The starting design is a 68-residue helical minibinder that sits against a lysine-rich, mostly helical face of large ribosomal subunit protein eL31.

Target sequence: MAPLKKGGEKKKGRSAINEVVTREYTINVHKRIHGISFKKRAPRAIKEIRKFAMKEMGTPDVRIDTRLNKAVWAKGVRNVPYRMRVRLSRKRNEDEDSPNKLYTLVTYVPVTTYKGLQTVNVDEN

Starting binder: GLVDRVRAELRPLFVEALNTEDEEEMERLLDEAYERAAAATRRRAPGLSDDEVEEVVYRVAFLVQQGQ

This is the structural model for those sequences.
Amino acid sequence: MAPLKKGGEKKKGRSAINEVVTREYTINVHKRIHGISFKKRAPRAIKEIRKFAMKEMGTPDVRIDTRLNKAVWAKGVRNVPYRMRVRLSRKRNEDEDSPNKLYTLVTYVPVTTYKGLQTVNVDEN
Amino acid sequence: GLVDRVRAELRPLFVEALNTEDEEEMERLLDEAYERAAAATRRRAPGLSDDEVEEVVYRVAFLVQQGQ
């Protein structure tokens, strides 16, 4: 039996590893690339975002949406945004032959300000 | 075009570098990929300035990272 989910308003903490969930986070990219050669900042920023998503969602399979990749690279290899609003969505892997039943998709959330933004659960019907 | 040909030649090295977990090894491989992509760009388009070559190289890196 699969109970119908009505939004994500009931949970703000970590979900069980095998559940589908979506949360929005503000990630401090600058802290994660501090000290890195400027020619390598954008590639490293993507790797650090992937590591963040893996830690937060508990899946080794993390996929970066193309719009997020573009946003990281938008001002060149060295001018990575200091902060980014991202949406982490843990989803079922449709490839039944995959060693991982779940994966996490990381998508870009464009914002005009980061003031007051907190980590929130999101309902993605 | 020029970017597509350089990307096709260097994609395996960029994929290896971008997927390497060890941070120092990733940076070493990425340096090698940048150098080889620059050389391939100059070979294929010898009239380009250093800045134009760099632009091609970084665009190749971007496209490989985007198409994972």

All the structures and binding effects described here come from computation, and none from measurement.

Helix 2 of the binder supplies the charge pairing. Its E23 forms salt bridges with target R44 and K51, its E27 with target K40 and R44, and its D31 with target K40. Binder L18, M26 and L30 gather around target P43, while binder Y34 rests on target K39 and hydrogen-bonds to its backbone. In the loop before helix 2, the backbone of binder T20 and E21 hydrogen-bonds to target K47.

Helix 3 covers the neighboring patch. Binder A61, F62 and Q65 meet target W73, with Q65 also reaching target I46 and the backbone of P43. Binder Y58 lies against target V77, and binder Q66 against target T66 and N69. Each candidate below makes one change to the current lead, meaning the best binder so far, which is initially the starting design.

Q65F appears detrimental to predicted binding. The binder's glutamine hydrogen-bonds to target W73 and the P43 backbone while fitting against P43 and I46. With phenylalanine, the complex cannot be modelled reliably, so there are no new contacts to compare. The ring is bulkier and lacks the amide's hydrogen-bonding groups, and either difference could be responsible.

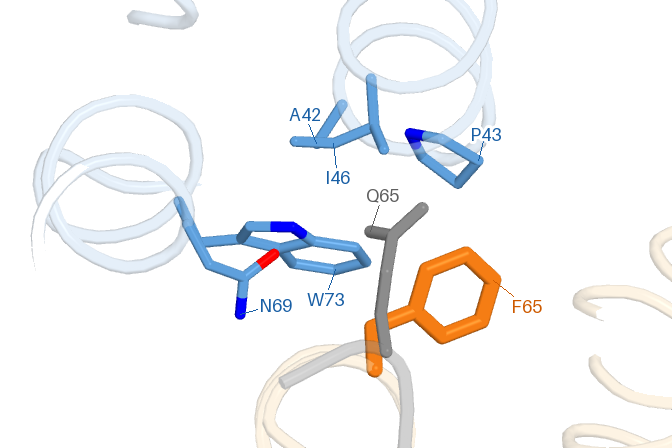
Q65F, with the old side chain in gray, the new one in orange, and target residues including P43, I46 and W73 in blue. The close-ups each come from a single predicted structure, whose polar contacts are dashed; the text follows the consensus of the predictions, so the two can differ.

With F62S, the binder is predicted to hold the target less tightly. The phenylalanine on helix 3 lies against both target K70 and W73, whereas serine reaches only W73. An aromatic ring can cover the aliphatic stem of a lysine as well as a tryptophan, and giving up that coverage is the probable cost.

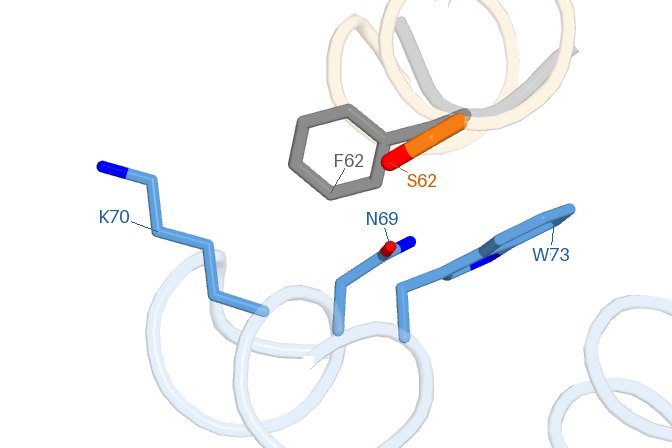
F62S beside target N69, K70 and W73.

After F62N, the binder is expected to bind far more loosely. The ring that spans target K70 and W73 is gone again, and this time no dependable binding arrangement emerges. A polar amide is presumably a poor match for that surface, although the contacts do not explain why it fares worse than serine.

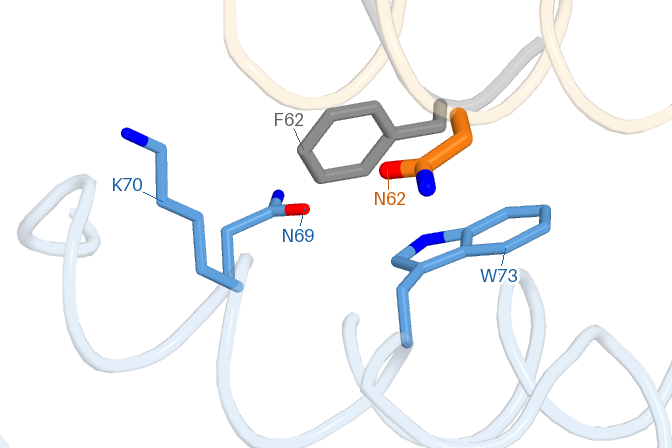
F62N with target N69, K70 and W73.

N19D appears beneficial to modelled binding. Neither asparagine nor aspartate makes a lasting target contact from this helix 1 position, so direct interactions do not account for the gain. One possibility is that extra negative charge improves long-range attraction to the basic target surface. The N19D candidate becomes the current lead.

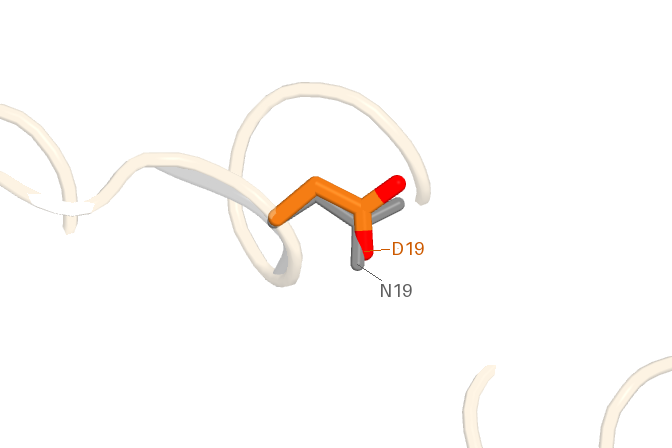
N19D on the binder, with no target residue near enough to be drawn.

With Q65I, the modelled binder holds the target much less tightly than the current lead does. Isoleucine touches target P43, I46 and W73 but cannot keep the glutamine's hydrogen bond to W73. Elsewhere, hydrogen bonds appear to target K47, N69 and T66, while binder E23 loses its salt bridge to target K51. The added contacts seem a poor trade for the lost ones, so Q65 stays.

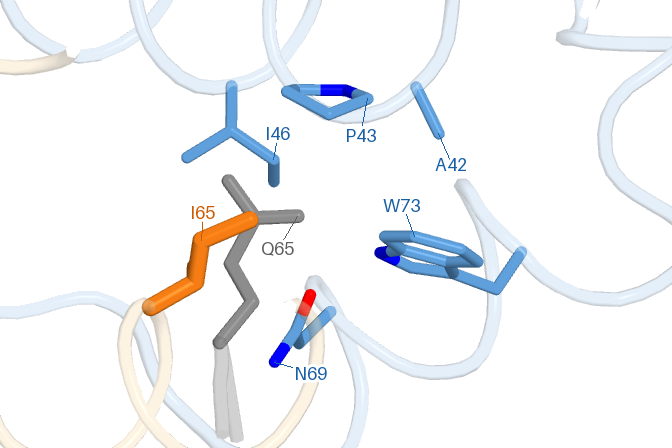
Q65I among target A42, P43, I46, N69 and W73.

After E23Q, predicted binding is far looser. The binder's glutamate pairs with target R44 and K51, although it also sits near the like charge of target E48. Glutamine has almost the same shape and still leans on R44, but it forms no salt bridges. This suggests that the charge matters, and that attraction to the basic residues outweighs any repulsion from E48.

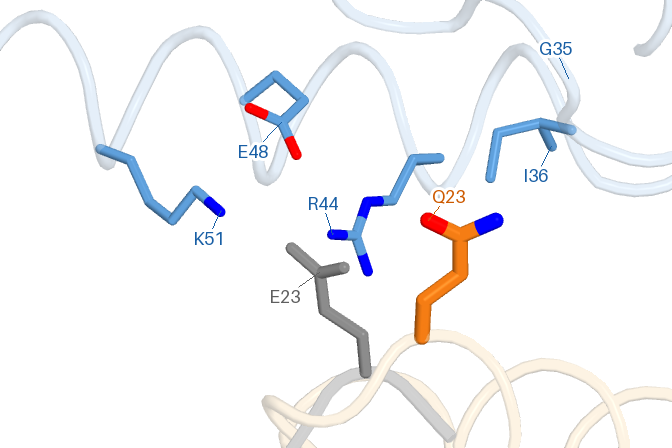
E23Q near target R44, E48 and K51.

A61I appears to weaken computed binding. The binder's alanine sits against target W73, and isoleucine extends that contact to target P43. The backbone of binder L18 gains a hydrogen bond to target K47, but binder L30 comes off P43, binder E23 loses target K51, and binder Q66 loses a hydrogen bond to target N69. The larger, branched side chain may be nudging its neighbors out of place.

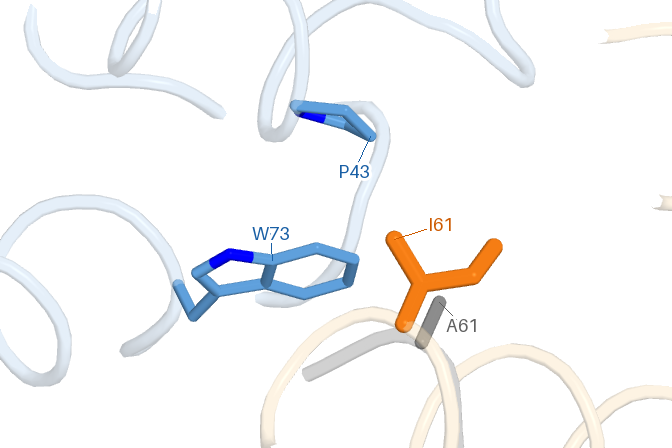
A61I next to target P43 and W73.

With E27D, the binder is predicted to bind the target more tightly. Glutamate at this helix 2 position lies along target K40 and forms salt bridges with K40 and R44, while aspartate keeps only the bridge to R44. Losing contacts is no obvious route to a gain. Perhaps the shorter side chain delivers the same charge with less flexibility to give up on binding. The current lead is now N19D/E27D.

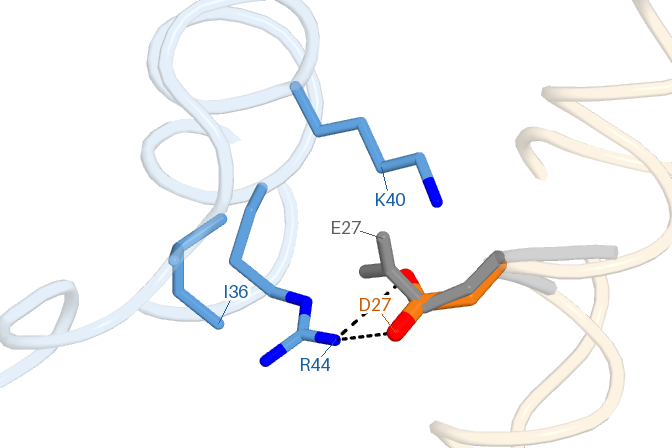
E27D alongside target I36, K40 and R44.

After L30N, the binder is expected to bind much more loosely. Its leucine rests on target K40 and P43, providing a nonpolar contact amid the acidic residues of helix 2. The asparagine variant cannot be placed on the target with any certainty. A proline ring and a lysine stem offer an amide little in exchange for the water it sheds, which may be the trouble.

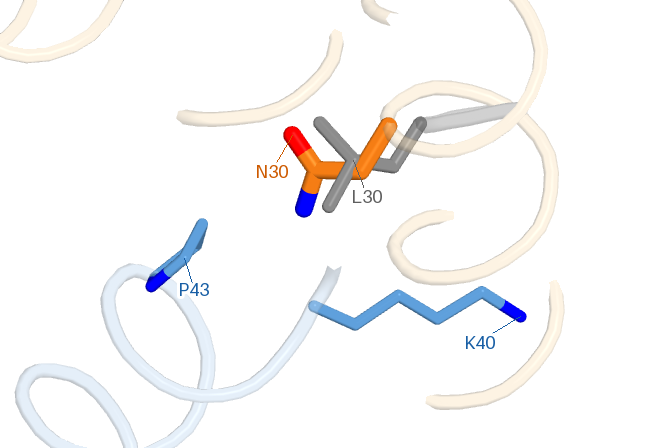
L30N beside target K40 and P43.

Q65M appears strongly detrimental to predicted binding. Methionine contacts target P43, I46 and W73, but the hydrogen bond to W73 disappears. Binder L18 and M26 pick up some packing, binder E23 trades target K51 for R32, and binder Q66 lets go of the target T66 backbone. Aromatic, branched and flexible hydrophobic residues all do worse at position 65, which points to the glutamine's hydrogen bonding as the useful feature.

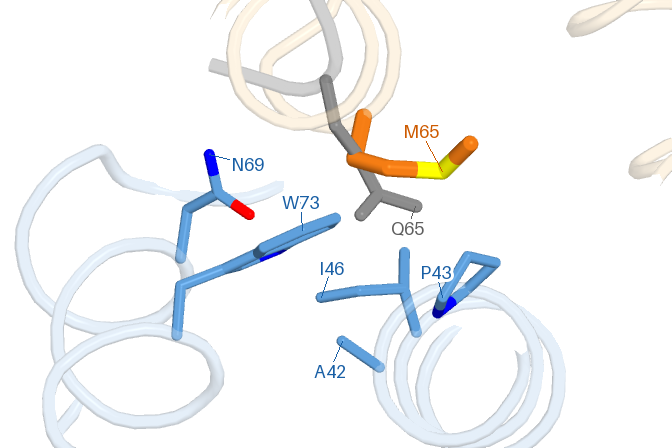
Q65M with target P43, I46, N69 and W73.

With Q66R, the binder holds the target far less tightly in the prediction. Near the end of helix 3, the glutamine hydrogen-bonds to target N69 and the backbone of target T66. Arginine only grazes those residues. Its length probably suits that geometry poorly, and a positive charge may also be unwelcome near target K70.

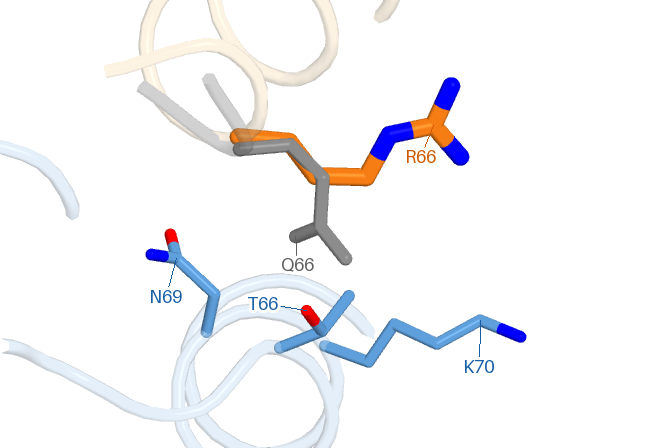
Q66R near target T66, N69 and K70.

After D31I, computed binding is much looser. The binder's aspartate forms a salt bridge with target K40, which isoleucine cannot do, and the variant yields no trustworthy model of the complex. Since binder D27 does not pair with K40 in the current lead, this change plausibly leaves the lysine without an acidic partner.

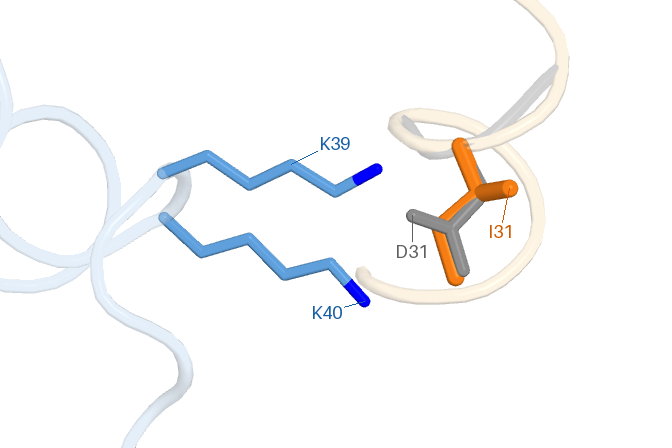
D31I laid onto the current lead's pose, with target K39 and K40.

E23D appears favorable for predicted binding. Aspartate keeps the salt bridges to target R44 and K51, adds one to target K47, and settles against R44, with target E48 still nearby. Taken together with E23Q, this suggests that the position needs a negative charge and that the shorter side chain places it better among the basic residues. The change is carried forward, making N19D/E23D/E27D the current lead.

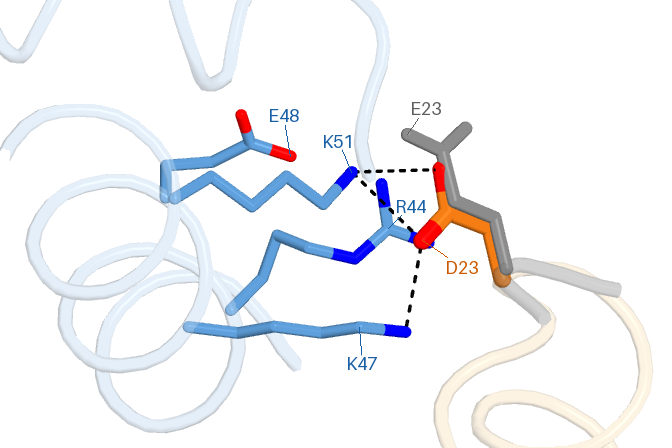
E23D among target R44, K47, E48 and K51.

With Q66H, the binder is expected to bind the target much less tightly. Glutamine both touches and hydrogen-bonds to target T66 and N69, whereas histidine keeps only the packing against T66. The backbone of binder Q65 gains a hydrogen bond to target N69, apparently without making up the loss. Histidine is polar too, but its rigid ring probably cannot put a donor and an acceptor where the amide does.

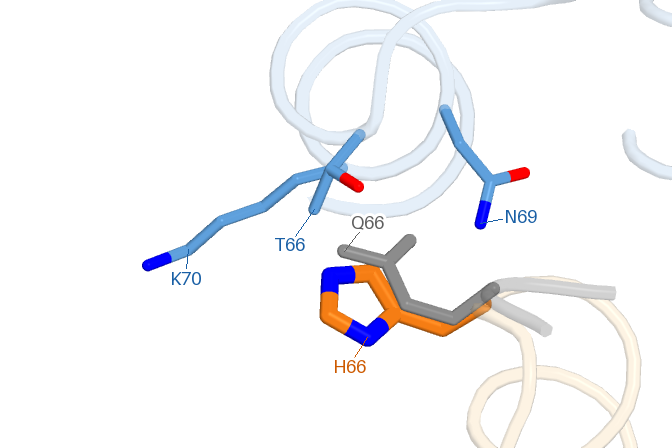
Q66H beside target T66, N69 and K70.

After F62I, the binder is predicted to bind far more loosely. The phenylalanine's fit against target K70 and W73 gives way to a complex too uncertain to interpret. Because isoleucine is also nonpolar, hydrophobicity alone seems insufficient here. Along with the serine and asparagine results, that argues for the reach and flat face of the aromatic ring.

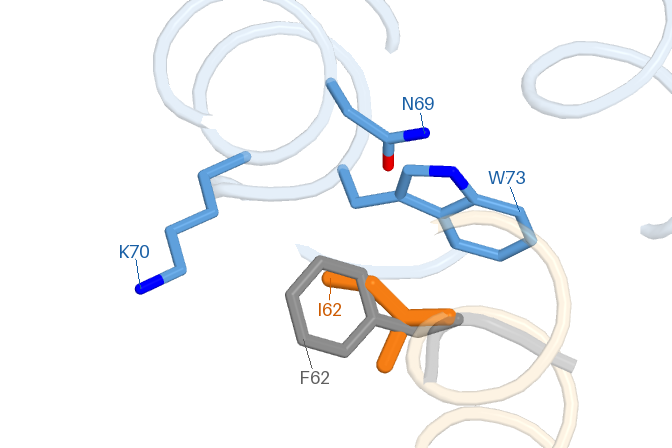
F62I next to target N69, K70 and W73.

Q66K appears highly detrimental to modelled binding. Lysine still touches target T66, but it loses the glutamine's hydrogen bond to that residue's backbone and all contact with target N69. Arginine, histidine and lysine each forfeit the same side-chain hydrogen bonds, making that loss a likelier common cause than positive charge alone.

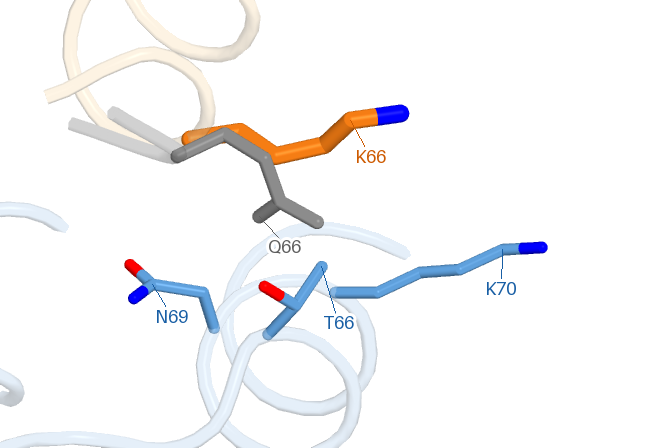
Q66K with target T66, N69 and K70.

The best design in the series is N19D/E23D/E27D, which is predicted to bind far better than the starting design and has a confidently modelled interface.

Its sequence: GLVDRVRAELRPLFVEALDTEDDEEMDRLLDEAYERAAAATRRRAPGLSDDEVEEVVYRVAFLVQQGQ

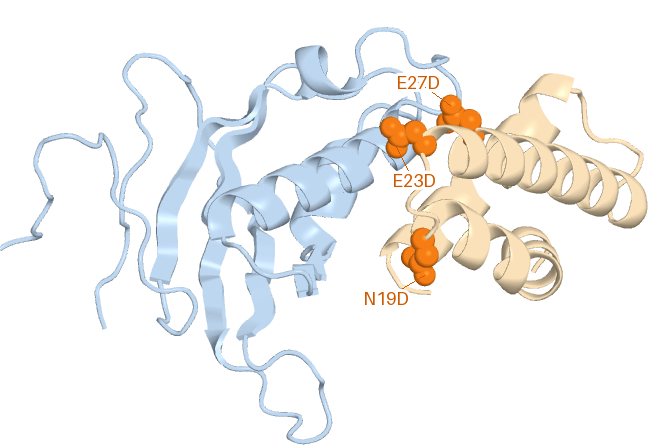
The whole final complex, with the target in pale blue, the binder in pale orange, and the side chains changed by N19D/E23D/E27D as orange spheres.

Against this target, the predictions favor an acidic binder face opposite the lysines and arginine of the site. In the final model, binder D23 pairs with target R44, K47 and K51, binder D27 with target R44, binder D31 with target K40, and binder E54 with target K39. Aspartate is preferred to glutamate at binder positions 23 and 27, and to asparagine at 19, where it makes no steady contact.

They also favor well-fitted nonpolar side chains: leucine at binder position 30 against target K40 and P43, a small alanine at 61 beside target W73, and phenylalanine at 62 across target K70 and W73. Binder positions 65 and 66 do best as glutamines, the former hydrogen-bonding to target W73 and the P43 backbone, the latter to target N69 and the T66 backbone. Binder L18, M26, Y34, E54 and Y58 and the T20 and E21 backbone also contribute contacts, though no candidate tests them.

The changes to avoid, on these predictions, are removing the binder's charge at 23 or 31, making 30 polar, adding bulk at 61, giving up the ring at 62, and putting a hydrophobic residue at 65 or a basic residue or histidine at 66.